Side-chain changes in a minibinder against TrmJ

The site on the Enterobacterales tRNA (cytidine/uridine-2'-O-)-methyltransferase TrmJ poses a double chemical problem. Its strands offer backbone groups that need precisely aligned hydrogen-bond partners, while greasy side chains around them need nonpolar cover. Every structure and binding outcome here comes from prediction, with nothing measured.

Target sequence: MQLHIVLVAPARAENVGAAARAMKTMGFTSLRIVDSEAHLQPAARWVAHGAGDILDAVQTFSTLEQALADVDFTVATTARSRARFHYYCTLSN

Starting binder, 85 residues: MRWAVVIFLGPPPPLPELAEALARRGVSPRVPPRVLRRAYRYMKRNGDRQIRRLPRRERRAALRRLARFLRDIFGDLADEFEREQ

Co-folded model of the target and the binder:
Amino acid sequence: MQLHIVLVAPARAENVGAAARAMKTMGFTSLRIVDSEAHLQPAARWVAHGAGDILDAVQTFSTLEQALADVDFTVATTARSRARFHYYCTLSN
Amino acid sequence: MRWAVVIFLGPPPPLPELAEALARRGVSPRVPPRVLRRAYRYMKRNGDRQIRRLPRRERRAALRRLARFLRDIFGDLADEFEREQ
Repeated sequence: MQLHIVLVAPARAENVGAAARAMKTMGFTSLRIVDSEAHLQPAARWVAHGAGDILDAVQTFSTLEQALADVDFTVATTARSRARFHYYCTLSN
Repeated sequence: MRWAVVIFLGPPPPLPELAEALARRGVSPRVPPRVLRRAYRYMKRNGDRQIRRLPRRERRAALRRLARFLRDIFGDLADEFEREQ
């Protein structure tokens, strides 16, 4: 079973770095980024601290559809605690 | 099976736009609880395995991060899935 973490249009490099650090702790290594280059800013690598390998392997995509093209099952959610959004779906091809 | 967890760090797109993007790939917006529980179990087992490889002094904090990560993804269902174990 393969799992990808997909960040959609992250504006802040620090948030990308924090995501990479959390992923490293949990043993997830595949990070995909849609419509952003925030991972290339130095602050992302600084915040990632020890998870730079995840940033080095990042795949980037222009659209969410492209980032999900090889995926069978998708969970979509927000990190915003006050306006929580959870959307669960399956992809069928 | 290949899974994606999509995280919006800002406002999510309106549900119709998201639903249209996913529908072009044949996606259903409702998911059976068994499928969600399978995803939860996969993520938790993988996270628990990696945490056991950490130095003992780091494990408690890493377990808290894993629990928060799972609640951010599954919401209140995470608590239900924990009770089912």

The binder threads its strand between two target strands and sets helices around them. Each candidate is compared with the baseline, the best design so far, and its changes are kept only if it ranks higher. Residues belong to the binder unless assigned to the target.

1. p.Leu9Gln/p.Arg65Ile. Leu9, just past the strand, rests against target Leu7, Pro10 and Asn15, while Arg65 in helix 3 grazes target Thr25. The candidate ranks lower. No reliable complex emerges, so neither change can be singled out.

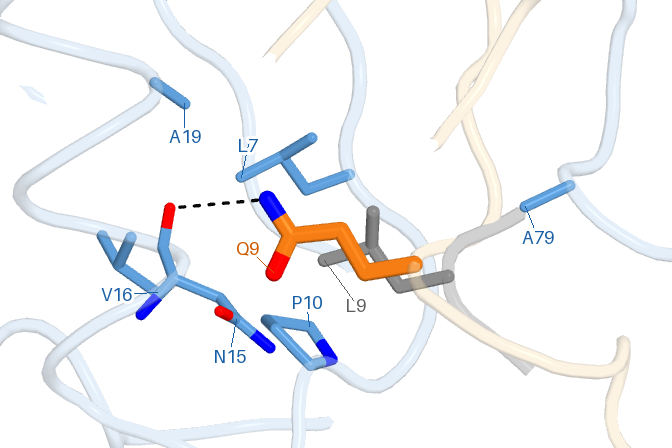
p.Leu9Gln near target Leu7, Pro10 and Asn15, with the old side chain gray, the new one orange and target residues blue. Here and below, any dashes link polar atoms that lie close in one sampled model; the text counts only contacts that most of the models share.

2. p.Ala4Tyr/p.Val35Leu/p.Gly47Val. Strand residue Ala4 touches target Val71 and pairs with the backbone of target Phe73 and Val75. In helix 2, Val35 meets target Phe73 and Gly47 skims target Met26. Predicted binding is reduced, and the placement is uncertain. All three residues grow, and tyrosine in particular may crowd the paired strands.

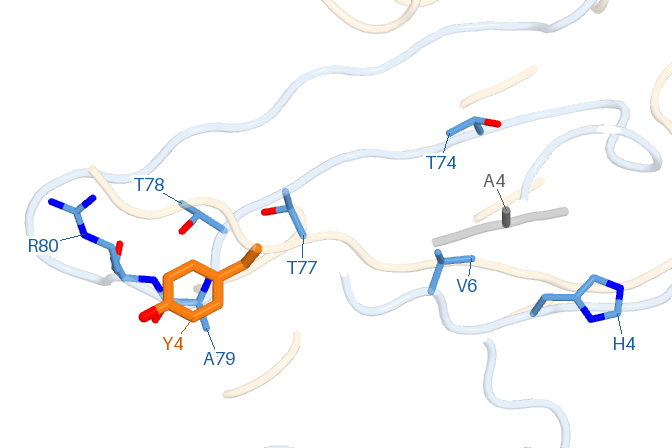
p.Ala4Tyr, overlaid on the baseline pose, near target His4, Val6 and Thr74.

3. p.Arg65Glu/p.Phe74Trp. In helix 3, Arg65 lightly touches target Thr25, and Phe74 hydrogen-bonds through its backbone to target Tyr88. Predicted affinity is lower. Without a trustworthy pose, charge reversal and ring enlargement are both possible causes.

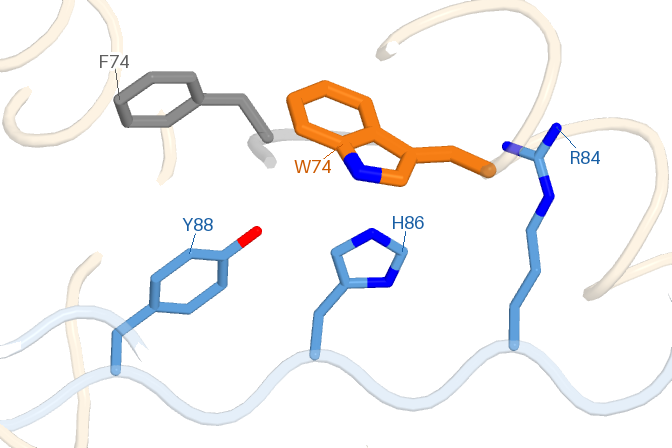
p.Phe74Trp, overlaid on the baseline pose, near target Arg84, His86 and Tyr88.

4. p.Leu66Pro/p.Phe69Lys. Both helix 3 residues cover target Met26, and Phe69 also reaches target Phe28. This candidate ranks lower and has no dependable pose. Proline probably disrupts the helix, while lysine would bring charge into a nonpolar patch.

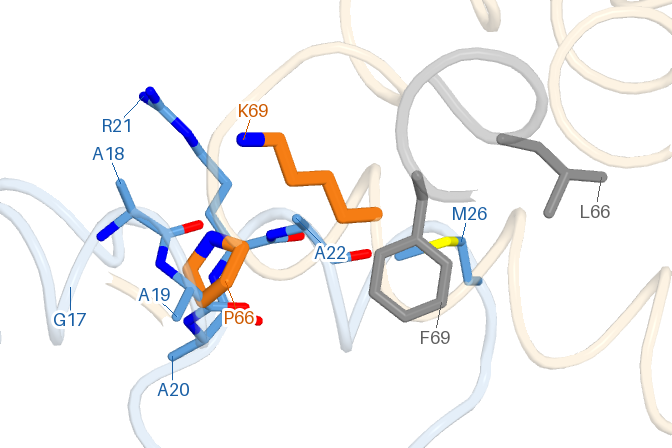
p.Leu66Pro/p.Phe69Lys, overlaid on the baseline pose, near target Ala19, Ala22 and Met26.

5. p.Met1Ser/p.Pro11Glu/p.Leu15Asn/p.Gln50Met. Met1 pairs with target Gln2 and touches target Phe73, and loop residue Pro11 grazes target Arg80. Leu15 in helix 1 meets target Phe85 and Tyr87, while Gln50 in helix 2 meets target Met26 and Gly27. Predicted binding is essentially unchanged. Met50 keeps the same partners, Ser1 and Glu11 make only faint contact, and Asn15 has no steady partner. The lost contacts may be dispensable, or offset by new packing from Phe8 and Leu22.

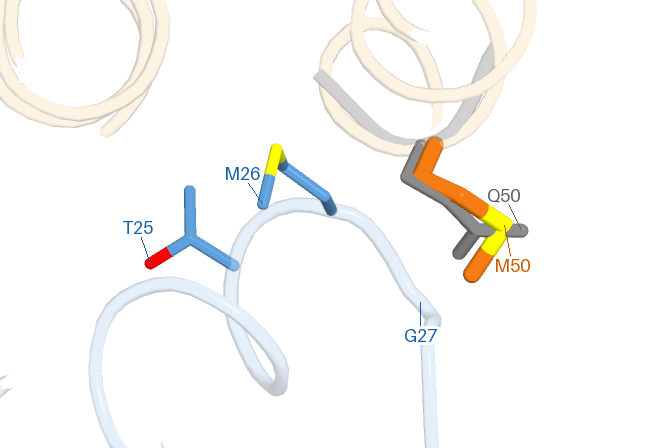
p.Gln50Met beside target Thr25, Met26 and Gly27.

6. p.Ile7Gln/p.Leu9Gln/p.Val27Met/p.Leu36Val. Ile7 pairs with target Val6 and Val8 and, like Leu9, touches target Leu7. Loop residue Val27 lies on target Cys89, Thr90 and Leu91, and Leu36 in helix 2 on target Tyr88. Predicted affinity is higher, making this the baseline. Gln7 keeps the pairing and meets target Thr77 and Ala79, while Val36 retains its partner. Gln9 hydrogen-bonds to target Asn15 and the backbone of target Val8, and the longer Met27 additionally reaches target Leu68 and Thr74. Extra bonding and burial plausibly share the credit. Gln9 also appeared in candidate 1, so its effect may depend on the accompanying changes.

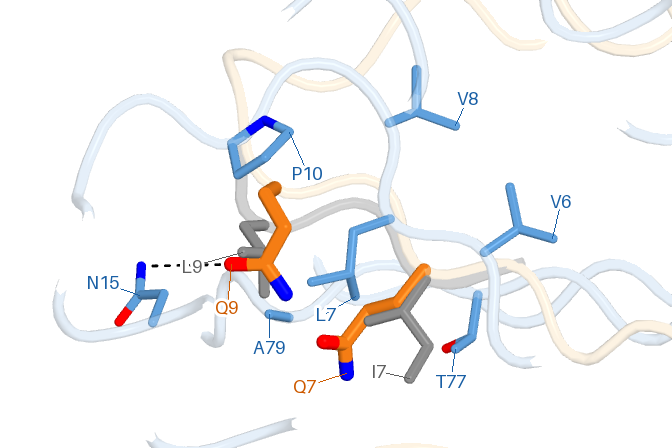
p.Ile7Gln/p.Leu9Gln among target Leu7, Val8, Asn15 and Thr77.

7. p.Val6Met/p.Gly26Leu/p.Pro29Leu. Val6 pairs with target Val75 and Thr77, its side chain enclosed by target Val6, Leu64, Thr74 and Ala76. In the loop, Gly26 bonds to target Ser92 and Pro29 skims target Tyr87 to Cys89. The candidate ranks far lower, with no credible placement. Methionine may overfill the pocket, or the loop may need the distinctive backbone geometry of glycine and proline.

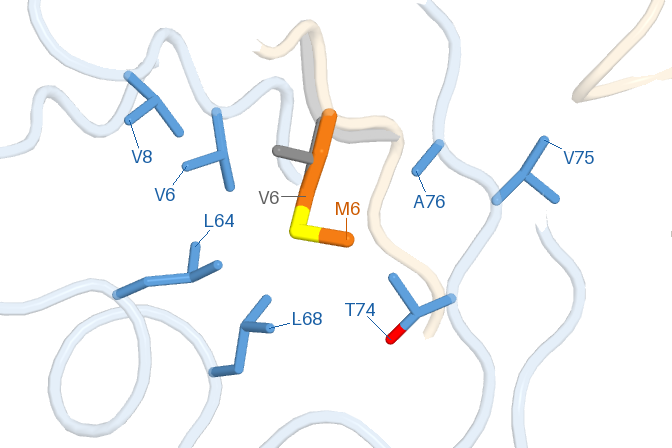
p.Val6Met amid target Val6, Leu64, Thr74 and Ala76.

8. p.Tyr42Phe/p.Ile73Lys/p.Phe74Gln. Tyr42 in helix 2 contacts target Met1 and Phe28 and hydrogen-bonds to the former's backbone. Ile73 makes a backbone bond to target His86, which Phe74 brushes along with target Val75 and Tyr88. Predicted binding is greatly reduced, and the pose is unresolved. Losing the hydroxyl may matter, as may making two hydrophobic helix 3 residues polar.

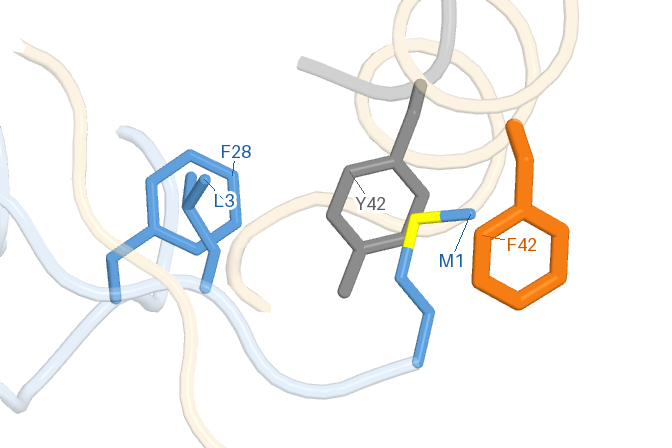
p.Tyr42Phe, overlaid on the baseline pose, near target Met1, Leu3 and Phe28.

9. p.Arg30Glu/p.Leu66Met. Loop residue Arg30 grazes target Tyr88, and Leu66 lies against target Met26. Predicted affinity is much higher, and both changes enter the baseline. Glu30 has no steady target contact, and Met66 keeps the same partner. Nearby, Arg65 gains packing on target Ala22, and Phe69 on target Ala19 and Met23. Flexible methionine may let helix 3 seat more closely, although a contribution from Glu30 cannot be excluded.

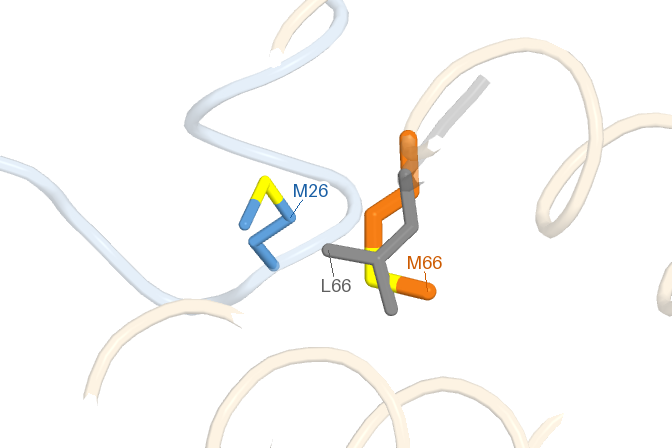
p.Leu66Met against target Met26.

10. p.Arg2Ile/p.Gln7Lys/p.Ser28Val/p.Asn46Val. Arg2 forms a salt bridge with target Asp72. Gln7 pairs with target Val6 and Val8, and loop residue Ser28 with target Cys89. Asn46 in helix 2 touches target Phe28 and bonds to the backbone of target Met26. The ranking holds about level. The salt bridge and the Asn46 bond disappear, but backbone pairing survives, and Ile2 and Val28 meet target Val71 and Leu91, respectively. Nonpolar gains may balance polar losses.

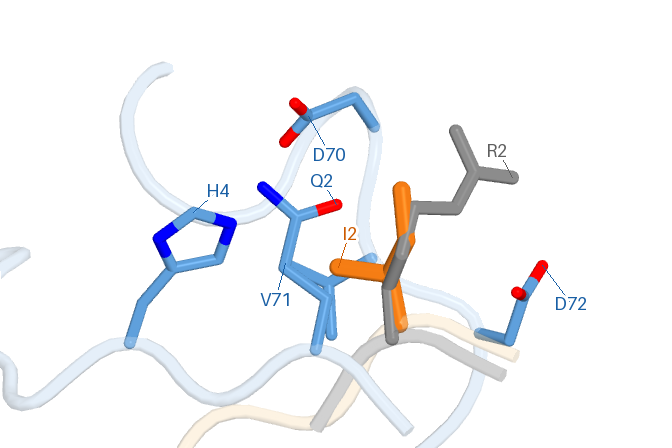
p.Arg2Ile near target Asp70, Val71 and Asp72.

11. p.Pro12Gly/p.Ser28Thr/p.Leu77Ala. Loop residue Pro12 rests on target Arg80, Ser28 pairs with target Cys89, and Leu77 in helix 4 contacts target Tyr87. Predicted binding is improved, and the baseline takes all three changes. Thr28 adds packing on target Leu91, while Gly12 and Ala77 largely withdraw from their partners. Pro13 gains a backbone bond to target Arg80, perhaps because glycine frees the loop. Val28 reached target Leu91 without a net gain, so that contact alone may not explain the result.

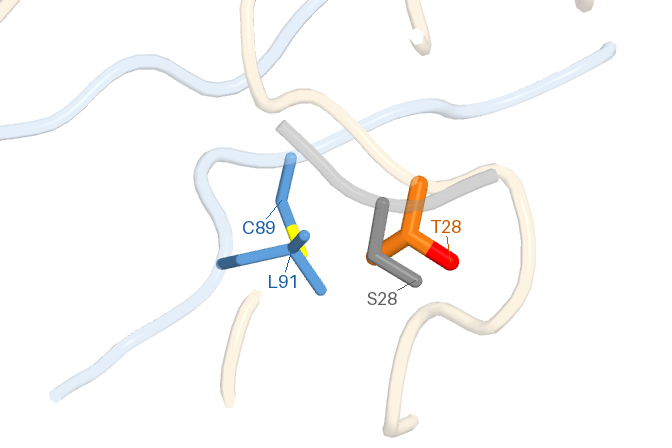
p.Ser28Thr beside target Cys89 and Leu91.

12. p.Gln9Arg/p.Pro13Glu/p.Asn46Gln/p.Asp76Asn. Gln9 meets target Val8 and Pro10, Pro13 bonds to target Arg80, Asn46 bonds to target Met26, and Asp76 in helix 4 skims target Tyr87. The candidate ranks lower. Arg9 still pairs with target Val8, but Glu13 and Gln46 lose their predecessors' bonds, and Phe8 unpairs from target Thr77. Fraying at the strand's end is a plausible cause.

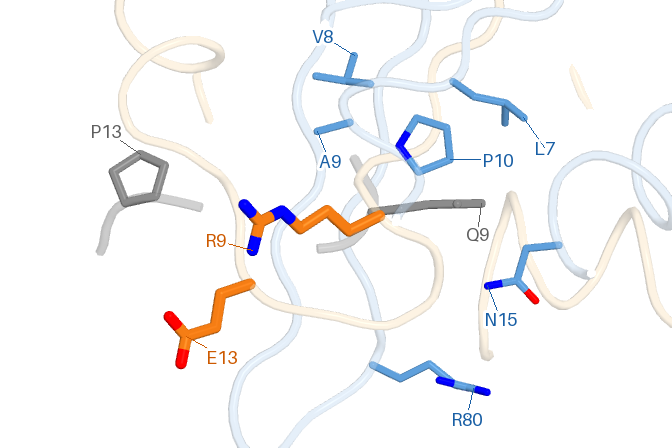
p.Gln9Arg/p.Pro13Glu near target Val8, Pro10 and Arg80.

13. p.Asn46His/p.Gln50Lys/p.Arg65Ile. Asn46 and Gln50 flank target Met26. Arg65 lies on target Arg21 and Ala22, despite the neighboring like charge, and hydrogen-bonds to target Thr25. Predicted affinity is far lower. Lys50 keeps its partners, but His46 and Ile65 lose the hydrogen bonds. Since candidate 10 tolerates losing the bond at 46, and every candidate replacing Arg65 ranks lower, the arginine is a suspect, though never tested alone.

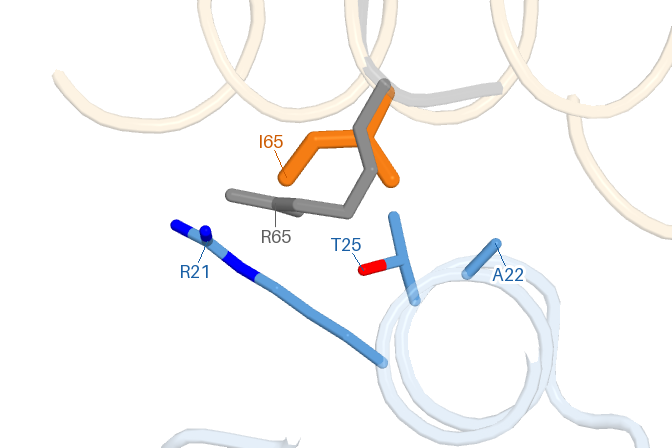
p.Arg65Ile facing target Arg21, Ala22 and Thr25.

14. p.Pro14Asp/p.Ala19Val/p.Gly26Asn/p.Met43Leu. Loop residue Pro14 brushes target Arg80, Ala19 in helix 1 brushes target Tyr88, and Gly26 pairs with target Leu91. Met43 in helix 2 spans target Leu3, Met26 and Phe28. Predicted binding is reduced. Asp14 and Val19 lack steady partners, and Leu43 no longer reaches target Met26. That shorter reach, or loop strain without glycine, may outweigh the added contacts of Asn26 with target Leu91.

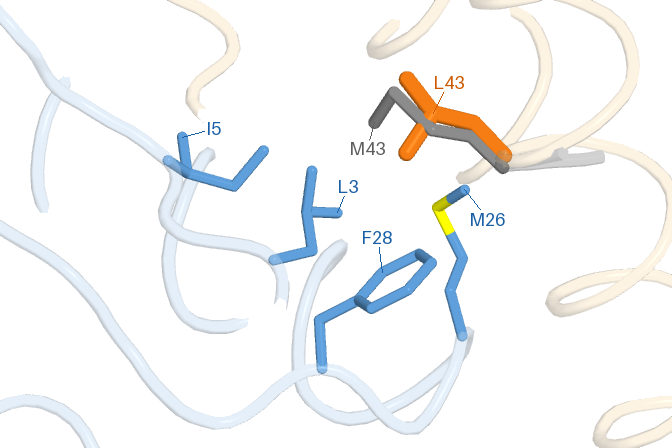
p.Met43Leu among target Leu3, Met26 and Phe28.

15. p.Arg25Ala/p.Val35Leu/p.Ala61Arg. Arg25 in helix 1 lies against target Glu65, Val35 touches target Phe73 and Cys89, and Ala61 in helix 3 has no steady partner. This candidate ranks lower. Ala25 meets target Leu64 and Glu65, and Arg61 stays unengaged. Leu35 loses target Cys89 and Gly26 unpairs from target Leu91, suggesting a looser hold on that segment.

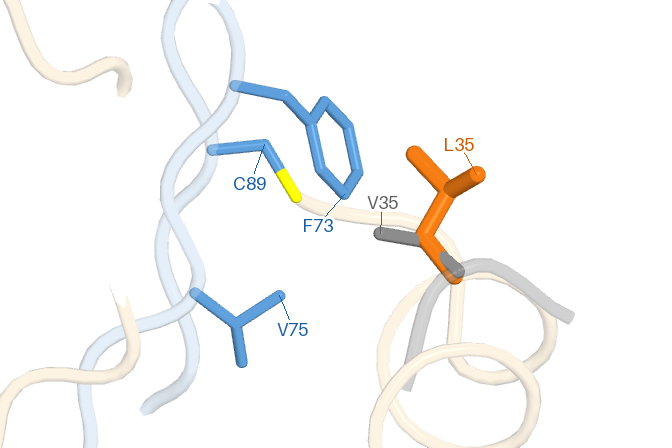
p.Val35Leu near target Phe73, Val75 and Cys89.

16. p.Ala39Leu/p.Phe74Ile. Ala39 in helix 2 touches target Val75, and the Phe74 backbone bonds to target Tyr87. Predicted affinity is lower. Both contacts persist, so they do not explain the decline. Elsewhere Trp3 loses target Leu3 and Gly26 unpairs from target Leu91, perhaps reflecting altered packing within the binder.

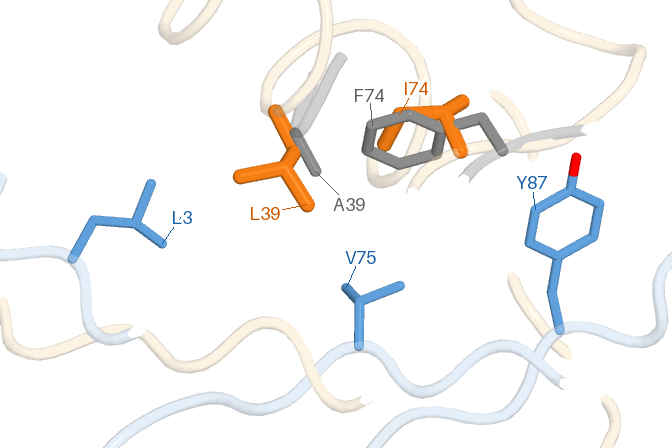
p.Ala39Leu/p.Phe74Ile near target Leu3, Val75 and Tyr87.

The best design is candidate 11, which accumulates the changes of candidates 6, 9 and 11. It ranks far above the start, and its interface is predicted with confidence.

Final sequence: MRWAVVQFQGPGPPLPELAEALARRGMTPEVPPRVVRRAYRYMKRNGDRQIRRLPRRERRAALRRMARFLRDIFGDAADEFEREQ

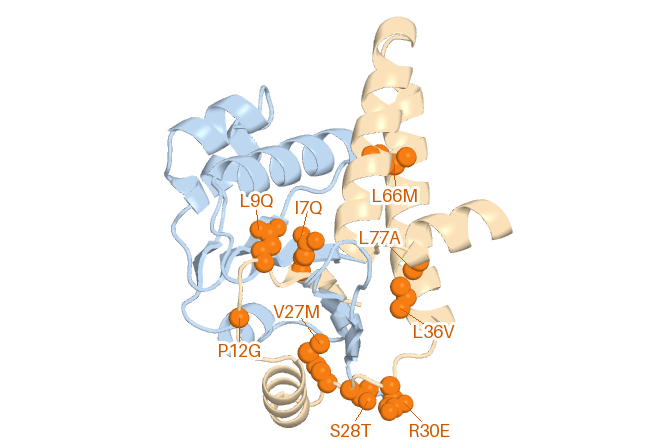
The final complex, with the target pale blue, the binder pale orange and side chains differing from the start as orange spheres.

The predictions favor a binder whose residues 1 to 9 pair with target residues 2 to 8 on one side and 72 to 77 on the other, with compact side chains at Ala4 and Val6 and glutamine accommodated at 7 and 9. Around target Met26 and Phe28 they favor nonpolar cover from Tyr42, Met43, Met66 and Phe69, with Arg65 bonding to target Thr25. Gly26, Met27 and Thr28 hold the target segment from Tyr88 to Leu91, and Pro13 bonds to target Arg80.

Because changes always come in groups, the cautions are provisional. The predictions disfavor extra bulk at 4, 6, 35 and 39, proline or lysine in the nonpolar face of helix 3, and replacement of Gly26, Arg65 or Phe74.